# Side-chain substitutions at a nanobody–aldolase interface

A protein surface rich in charged side chains and exposed backbone is already well served by water, so a binder must replace the hydrogen bonds it displaces while fitting the nonpolar patches in between. This was the problem posed by a site of helices and loops on a bacterial 2-dehydro-3-deoxy-phosphogluconate aldolase. All structures and effects on binding described here were computed, not measured, and may be mistaken.

Target sequence: MEDILKIAAENPIIPVVKLERAEDATMLARALCKGGICCMEITFRTAAAKDAIKKVAEEVPEMLVGAGTVINAGQVEDAVEAGAKFIVSPGLSEEVVKKCQELDVICLPGCVTASEIMKAKSLEIGVVKFFPAQTSGGIKAIKALAATFGDMKFIPTGGINTENICAYLENSFIAACGGSWMVKESDINAGNFEEITKKAQEALTLVRGCGR

Starting nanobody: QVQLQESGGGLVAAGGSLRLSCAASGNNLGFHVFGWYRQAPGKERELVASIGSQGRTNYADSVKGRFTISRDNAKNTVYLAMASLKPEDTAVYYCAASKKALSLRERRNEKYWDYWGQGTQVTVSS

Numbering is sequential along each chain and follows no antibody scheme. In the starting model, the nanobody's CDR1 loop lay against target P61, I7 and L64, CDR2 gathered around target D104, and CDR3 reached target E81, K85 and L103. Each variant was made from, and compared with, the best design so far, called the parent.

## G30R + E106R

Binder G30 in CDR1 only grazed target E2, and E106 in CDR3 had no lasting partner. The variant was a better predicted binder and became the parent. R30 formed a salt bridge with target E10 and lay against K6 despite their like charges, while R106 paired with target E81. CDR2 lost its hydrogen bonds to target E2 but gained one to D3. Better charge complementarity probably contributed, although neither arginine was tested alone.

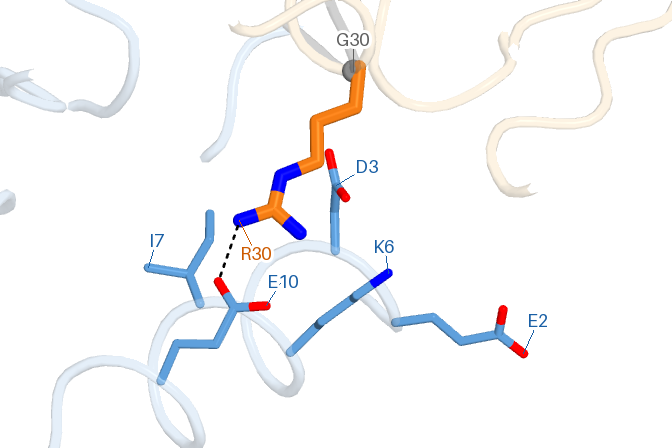
G30R near target E2, D3, K6, I7 and E10, with the old side chain gray, the new one orange and target residues blue. Each close-up shows one of several predicted models, with close polar atoms joined by dashes; the text goes by what most predictions agree on, which may be fewer bonds.

## R30K + R106Y

These substitutions replaced the arginines paired with target E10 and E81. The variant scored far below the parent. K30 kept the unfavorable proximity to target K6 without the salt bridge, and Y106 found no steady partner. Losing both ion pairs was the likely cost, and positive charge alone did not preserve the one at position 30.

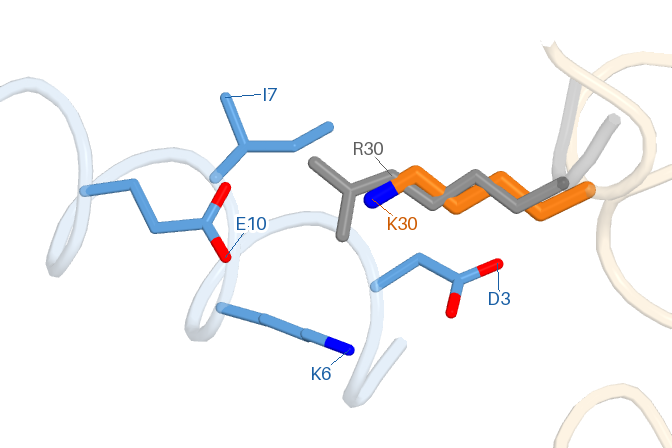
R30K near target D3, K6, I7 and E10.

## K99T + R105E

In CDR3, K99 hydrogen-bonded through its backbone to target K85, whereas R105 made no persistent contact. The pair was expected to enhance affinity and was carried forward. T99 kept the backbone bond, which needs no lysine side chain. Elsewhere, binder N27 gained packing against target P61 and E62, as did binder F31 against I106. Contacts at the substituted positions did not explain the improvement.

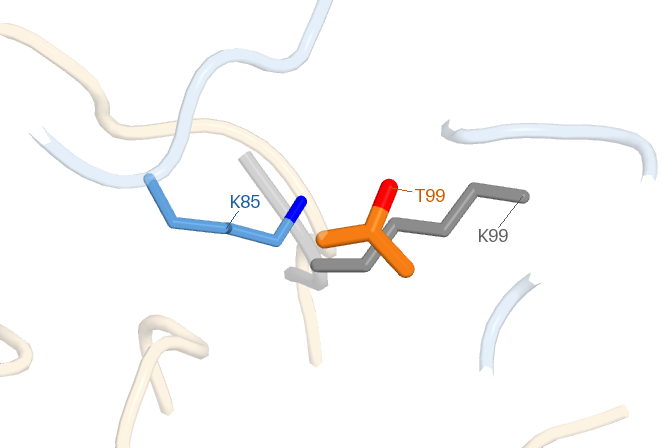
K99T beside target K85.

## N28V + T99W

Binder N28 in CDR1 hydrogen-bonded to the backbone of target P61, and T99 held the bond to K85. Replacing both gave a much poorer predicted binder. W99 kept its bond and added contacts with target A57, E58 and G83, but the nanobody shifted, V28 made no steady contact, and neighboring CDR1 packing was lost. Valine cannot reproduce an amide's hydrogen bond, and the bulky indole may also have displaced the binder.

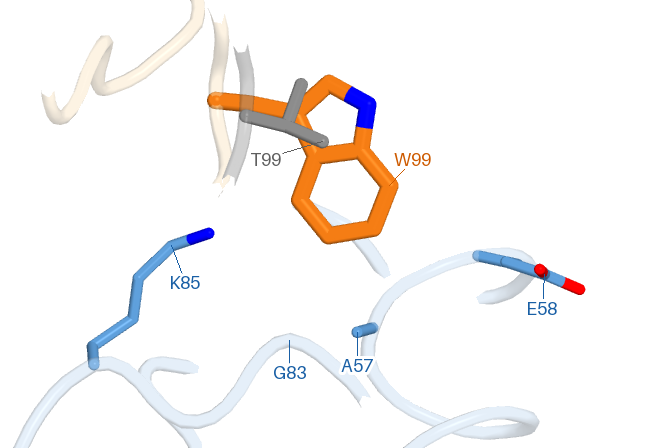
T99W among target A57, E58, G83 and K85.

## F31T + R56Y

F31 in CDR1 rested against target I7, L64, K85 and I106, while R56 in CDR2 hydrogen-bonded to the backbone of target E102 and, through its own backbone, to D104. The change was predicted to be very harmful. The variant could not be placed reliably, so its contacts were unknown. Threonine may be too small for the largely nonpolar patch, and tyrosine may not mimic arginine's flexible reach.

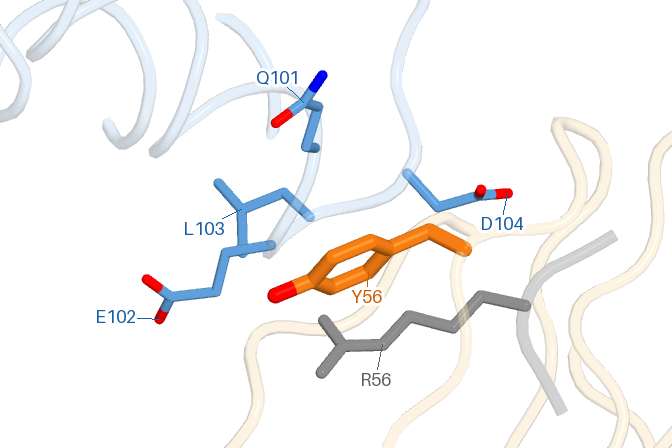
R56Y with target Q101, E102, L103 and D104.

## N28M + Y112F

Binder N28 supplied the hydrogen bond to target P61, and Y112 in CDR3 had no regular contact. Together, the substitutions were expected to reduce affinity sharply. Neither new residue engaged the target, the pose moved, and CDR1 lost packing against target P61, E62 and I7. The same losses had accompanied V28, suggesting the missing asparagine as a common cause.

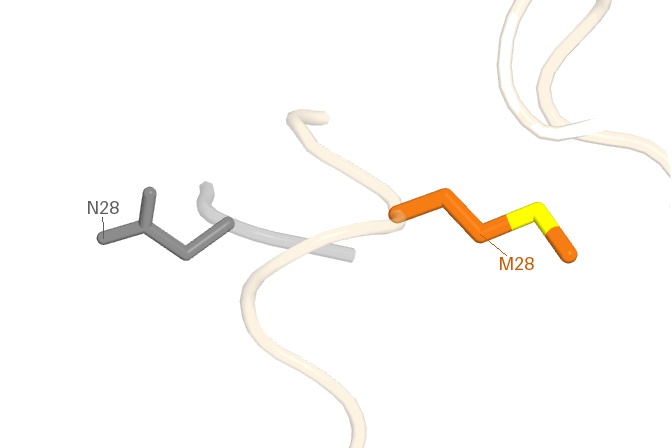
N28M, with the old binder laid onto the new pose and no target residue close enough to draw.

## Q54Y + R106N

Q54 in CDR2 lay along target D104, V105 and I106, and binder R106 paired with E81. This variant was a far poorer predicted binder. Y54 retained those contacts and added a hydrogen bond to the backbone of target K85, but N106 lost the salt bridge and CDR1 lost some packing. The losses plausibly outweighed the new bond, though tyrosine's own effect remained unresolved.

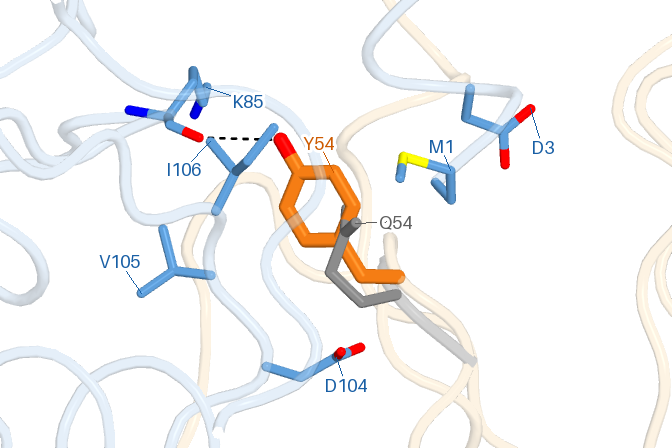
Q54Y with target M1, D3, K85, D104, V105 and I106.

## G55A + S103I

The backbone of G55 in CDR2 bonded to target D104, while S103 in CDR3 brushed target L103. The pair was expected to hurt considerably. Yet A55 kept the bond, I103 settled against L103, and binder N73 gained a hydrogen bond to target D3, so the contacts offered no explanation. The CDR2 turn may need a backbone conformation that glycine adopts most easily.

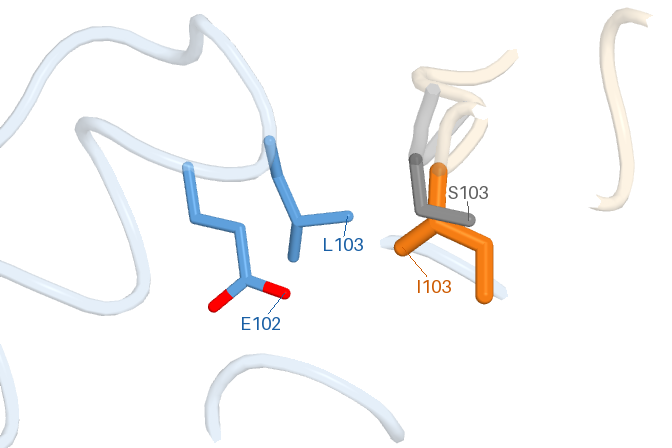
S103I beside target E102 and L103.

## S103N + R106V

Binder S103 had only its glancing contact with target L103, whereas R106 held the salt bridge to E81. The resulting design scored far below the parent. N103 remained as peripheral as serine, and V106 had no stable partner. Loss of the ion pair was the simplest reading, consistent with the tyrosine and asparagine variants at position 106.

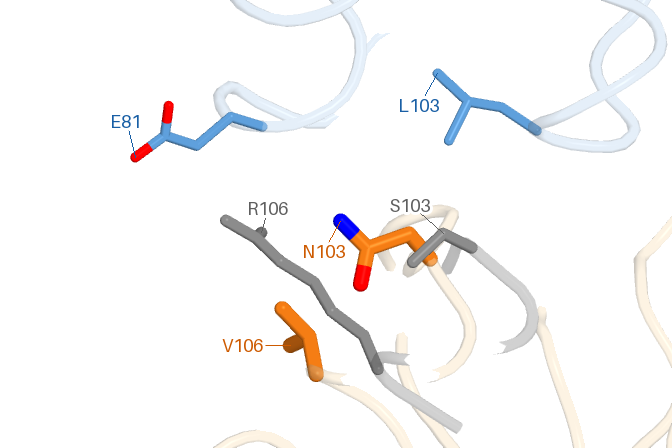
S103N + R106V with target E81 and L103.

## E110P + K111E

Neither E110 nor K111 in CDR3 touched the target consistently. Their replacement was predicted to be harmless but brought no clear gain, and the parent was retained. P110 and E111 also stayed out of contact, which probably explains why a proline and a charge reversal were tolerated.

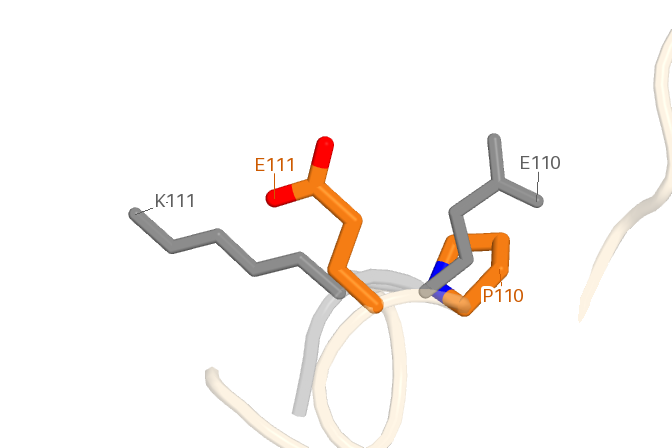
E110P + K111E, with no target residue near enough to draw.

## S53E + L102Y

S53 in CDR2 hydrogen-bonded to target D104 through both backbone and side chain, and L102 in CDR3 skimmed target L103. A large reduction in affinity was expected for this variant. E53 touched target V105 but lost the side-chain bond, Y102 stayed marginal, and CDR1 lost packing. Glutamate cannot donate a hydrogen bond as serine does, and its charge may be unwelcome beside D104.

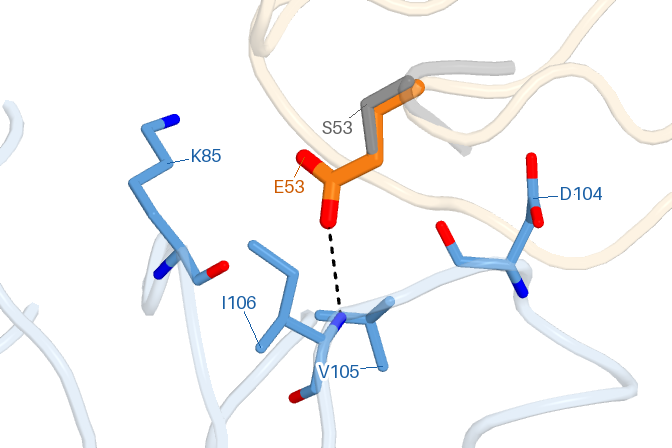
S53E with target K85, D104, V105 and I106.

## L102F + S103K

Binder L102 and S103 both made only slight contact with target L103. The variant scored below the parent. F102 added little, while K103 formed a salt bridge with target E77 but approached the like charge of target K99. Binder R106 lost its bridge to E81, and binder A101 its contact with L103, so the new ion pair apparently came at the expense of more useful interactions.

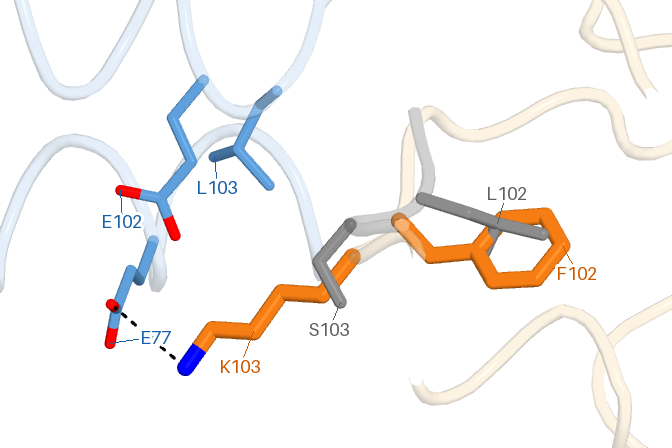
L102F + S103K near target E77, E102 and L103.

## N28I + T99I

Isoleucine replaced both binder N28, bonded to target P61, and T99, bonded to target K85. The combination was predicted to be strongly harmful. No dependable pose emerged from which to read contacts. Another nonpolar replacement of N28 was a likely cause, although a contribution from I99 could not be excluded.

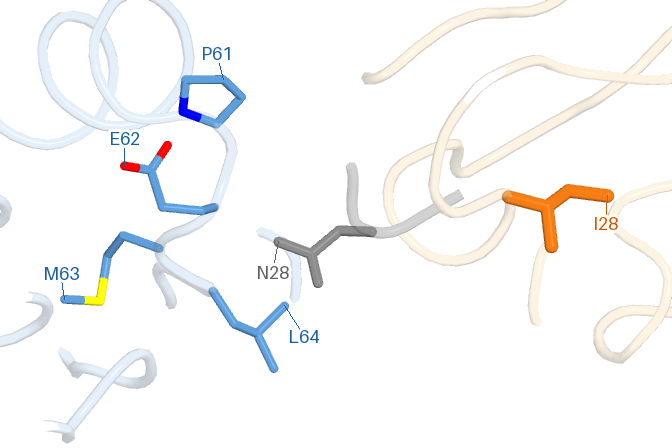
N28I with target P61, E62, M63 and L64, the variant laid onto the parent's pose.

## G52E + G55S

In CDR2, G52 lightly touched target D104, and G55 bonded to it through the backbone. Substituting both was expected to hurt greatly. The model settled on no trustworthy arrangement of the complex. Added side chains may have crowded or distorted the turn, with E52 also bringing negative charge toward D104.

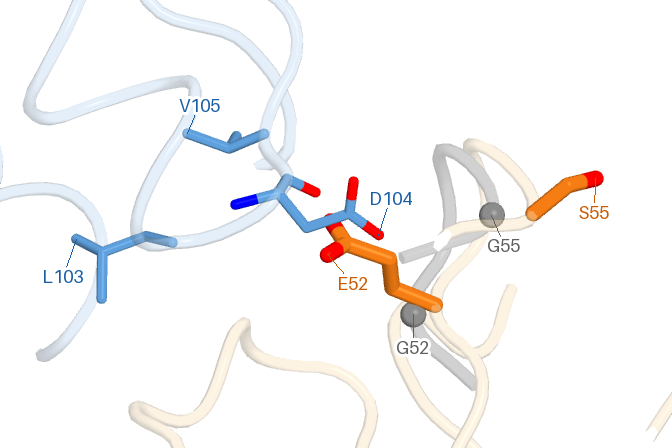
G52E + G55S with target L103, D104 and V105, the variant overlaid on the parent's pose.

## S53I + A101E

Binder S53 hydrogen-bonded to target D104, and A101 in CDR3 sat against target L103. The variant was a much poorer predicted binder, and its position on the target was uncertain. Isoleucine, like glutamate before it, lacks serine's hydroxyl, while E101 would put a charge against a leucine. Either could have contributed.

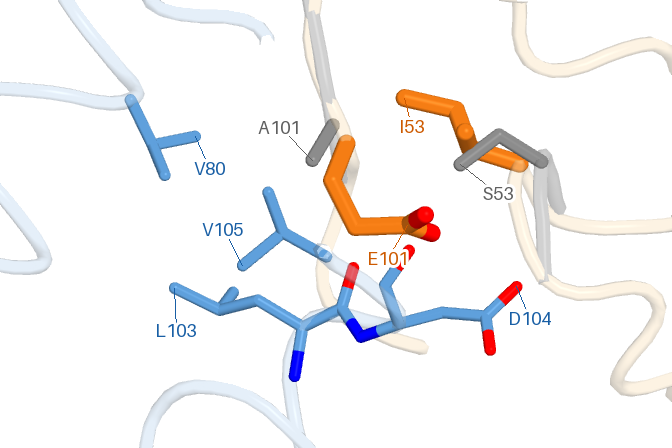
S53I + A101E with target V80, L103, D104 and V105, the variant superposed on the parent's pose.

## G30R + K99T + R105E + E106R

The best design overall carried these substitutions. It was a far better predicted binder than the starting nanobody, and its interface was modelled with confidence.

Final sequence: QVQLQESGGGLVAAGGSLRLSCAASGNNLRFHVFGWYRQAPGKERELVASIGSQGRTNYADSVKGRFTISRDNAKNTVYLAMASLKPEDTAVYYCAASTKALSLERRRNEKYWDYWGQGTQVTVSS

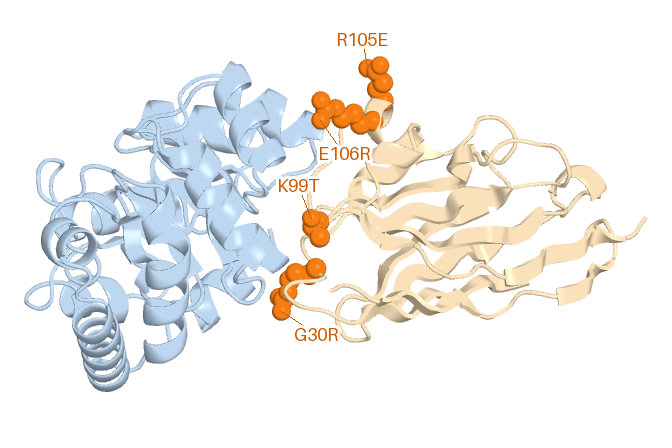
The final complex, with the target pale blue, the binder pale orange and side chains that differ from the start as orange spheres.

## What the predictions favored

The predictions favored a compact CDR2 turn, with the backbone of binder residues 53–56 hydrogen-bonded to target D104, a small hydroxyl at 53 and glycines at 52 and 55. In CDR1, they favored asparagine at 28 for the backbone of target P61 and phenylalanine at 31 for the patch around target I7, L64 and I106. CDR3 was best served by a small nonpolar residue at 101 against target L103 and arginine at 106 against E81, with threonine sufficing for the backbone bond at 99. The case for binder R30 was less certain, since it still touched target K6 in the final model but no longer bridged to E10.

Because substitutions came in pairs, these preferences remain inferences. They argue against nonpolar residues at binder position 28, bulk or negative charge at 52, 53 and 55, and new contacts gained at the cost of CDR1 packing or the salt bridge to target E81.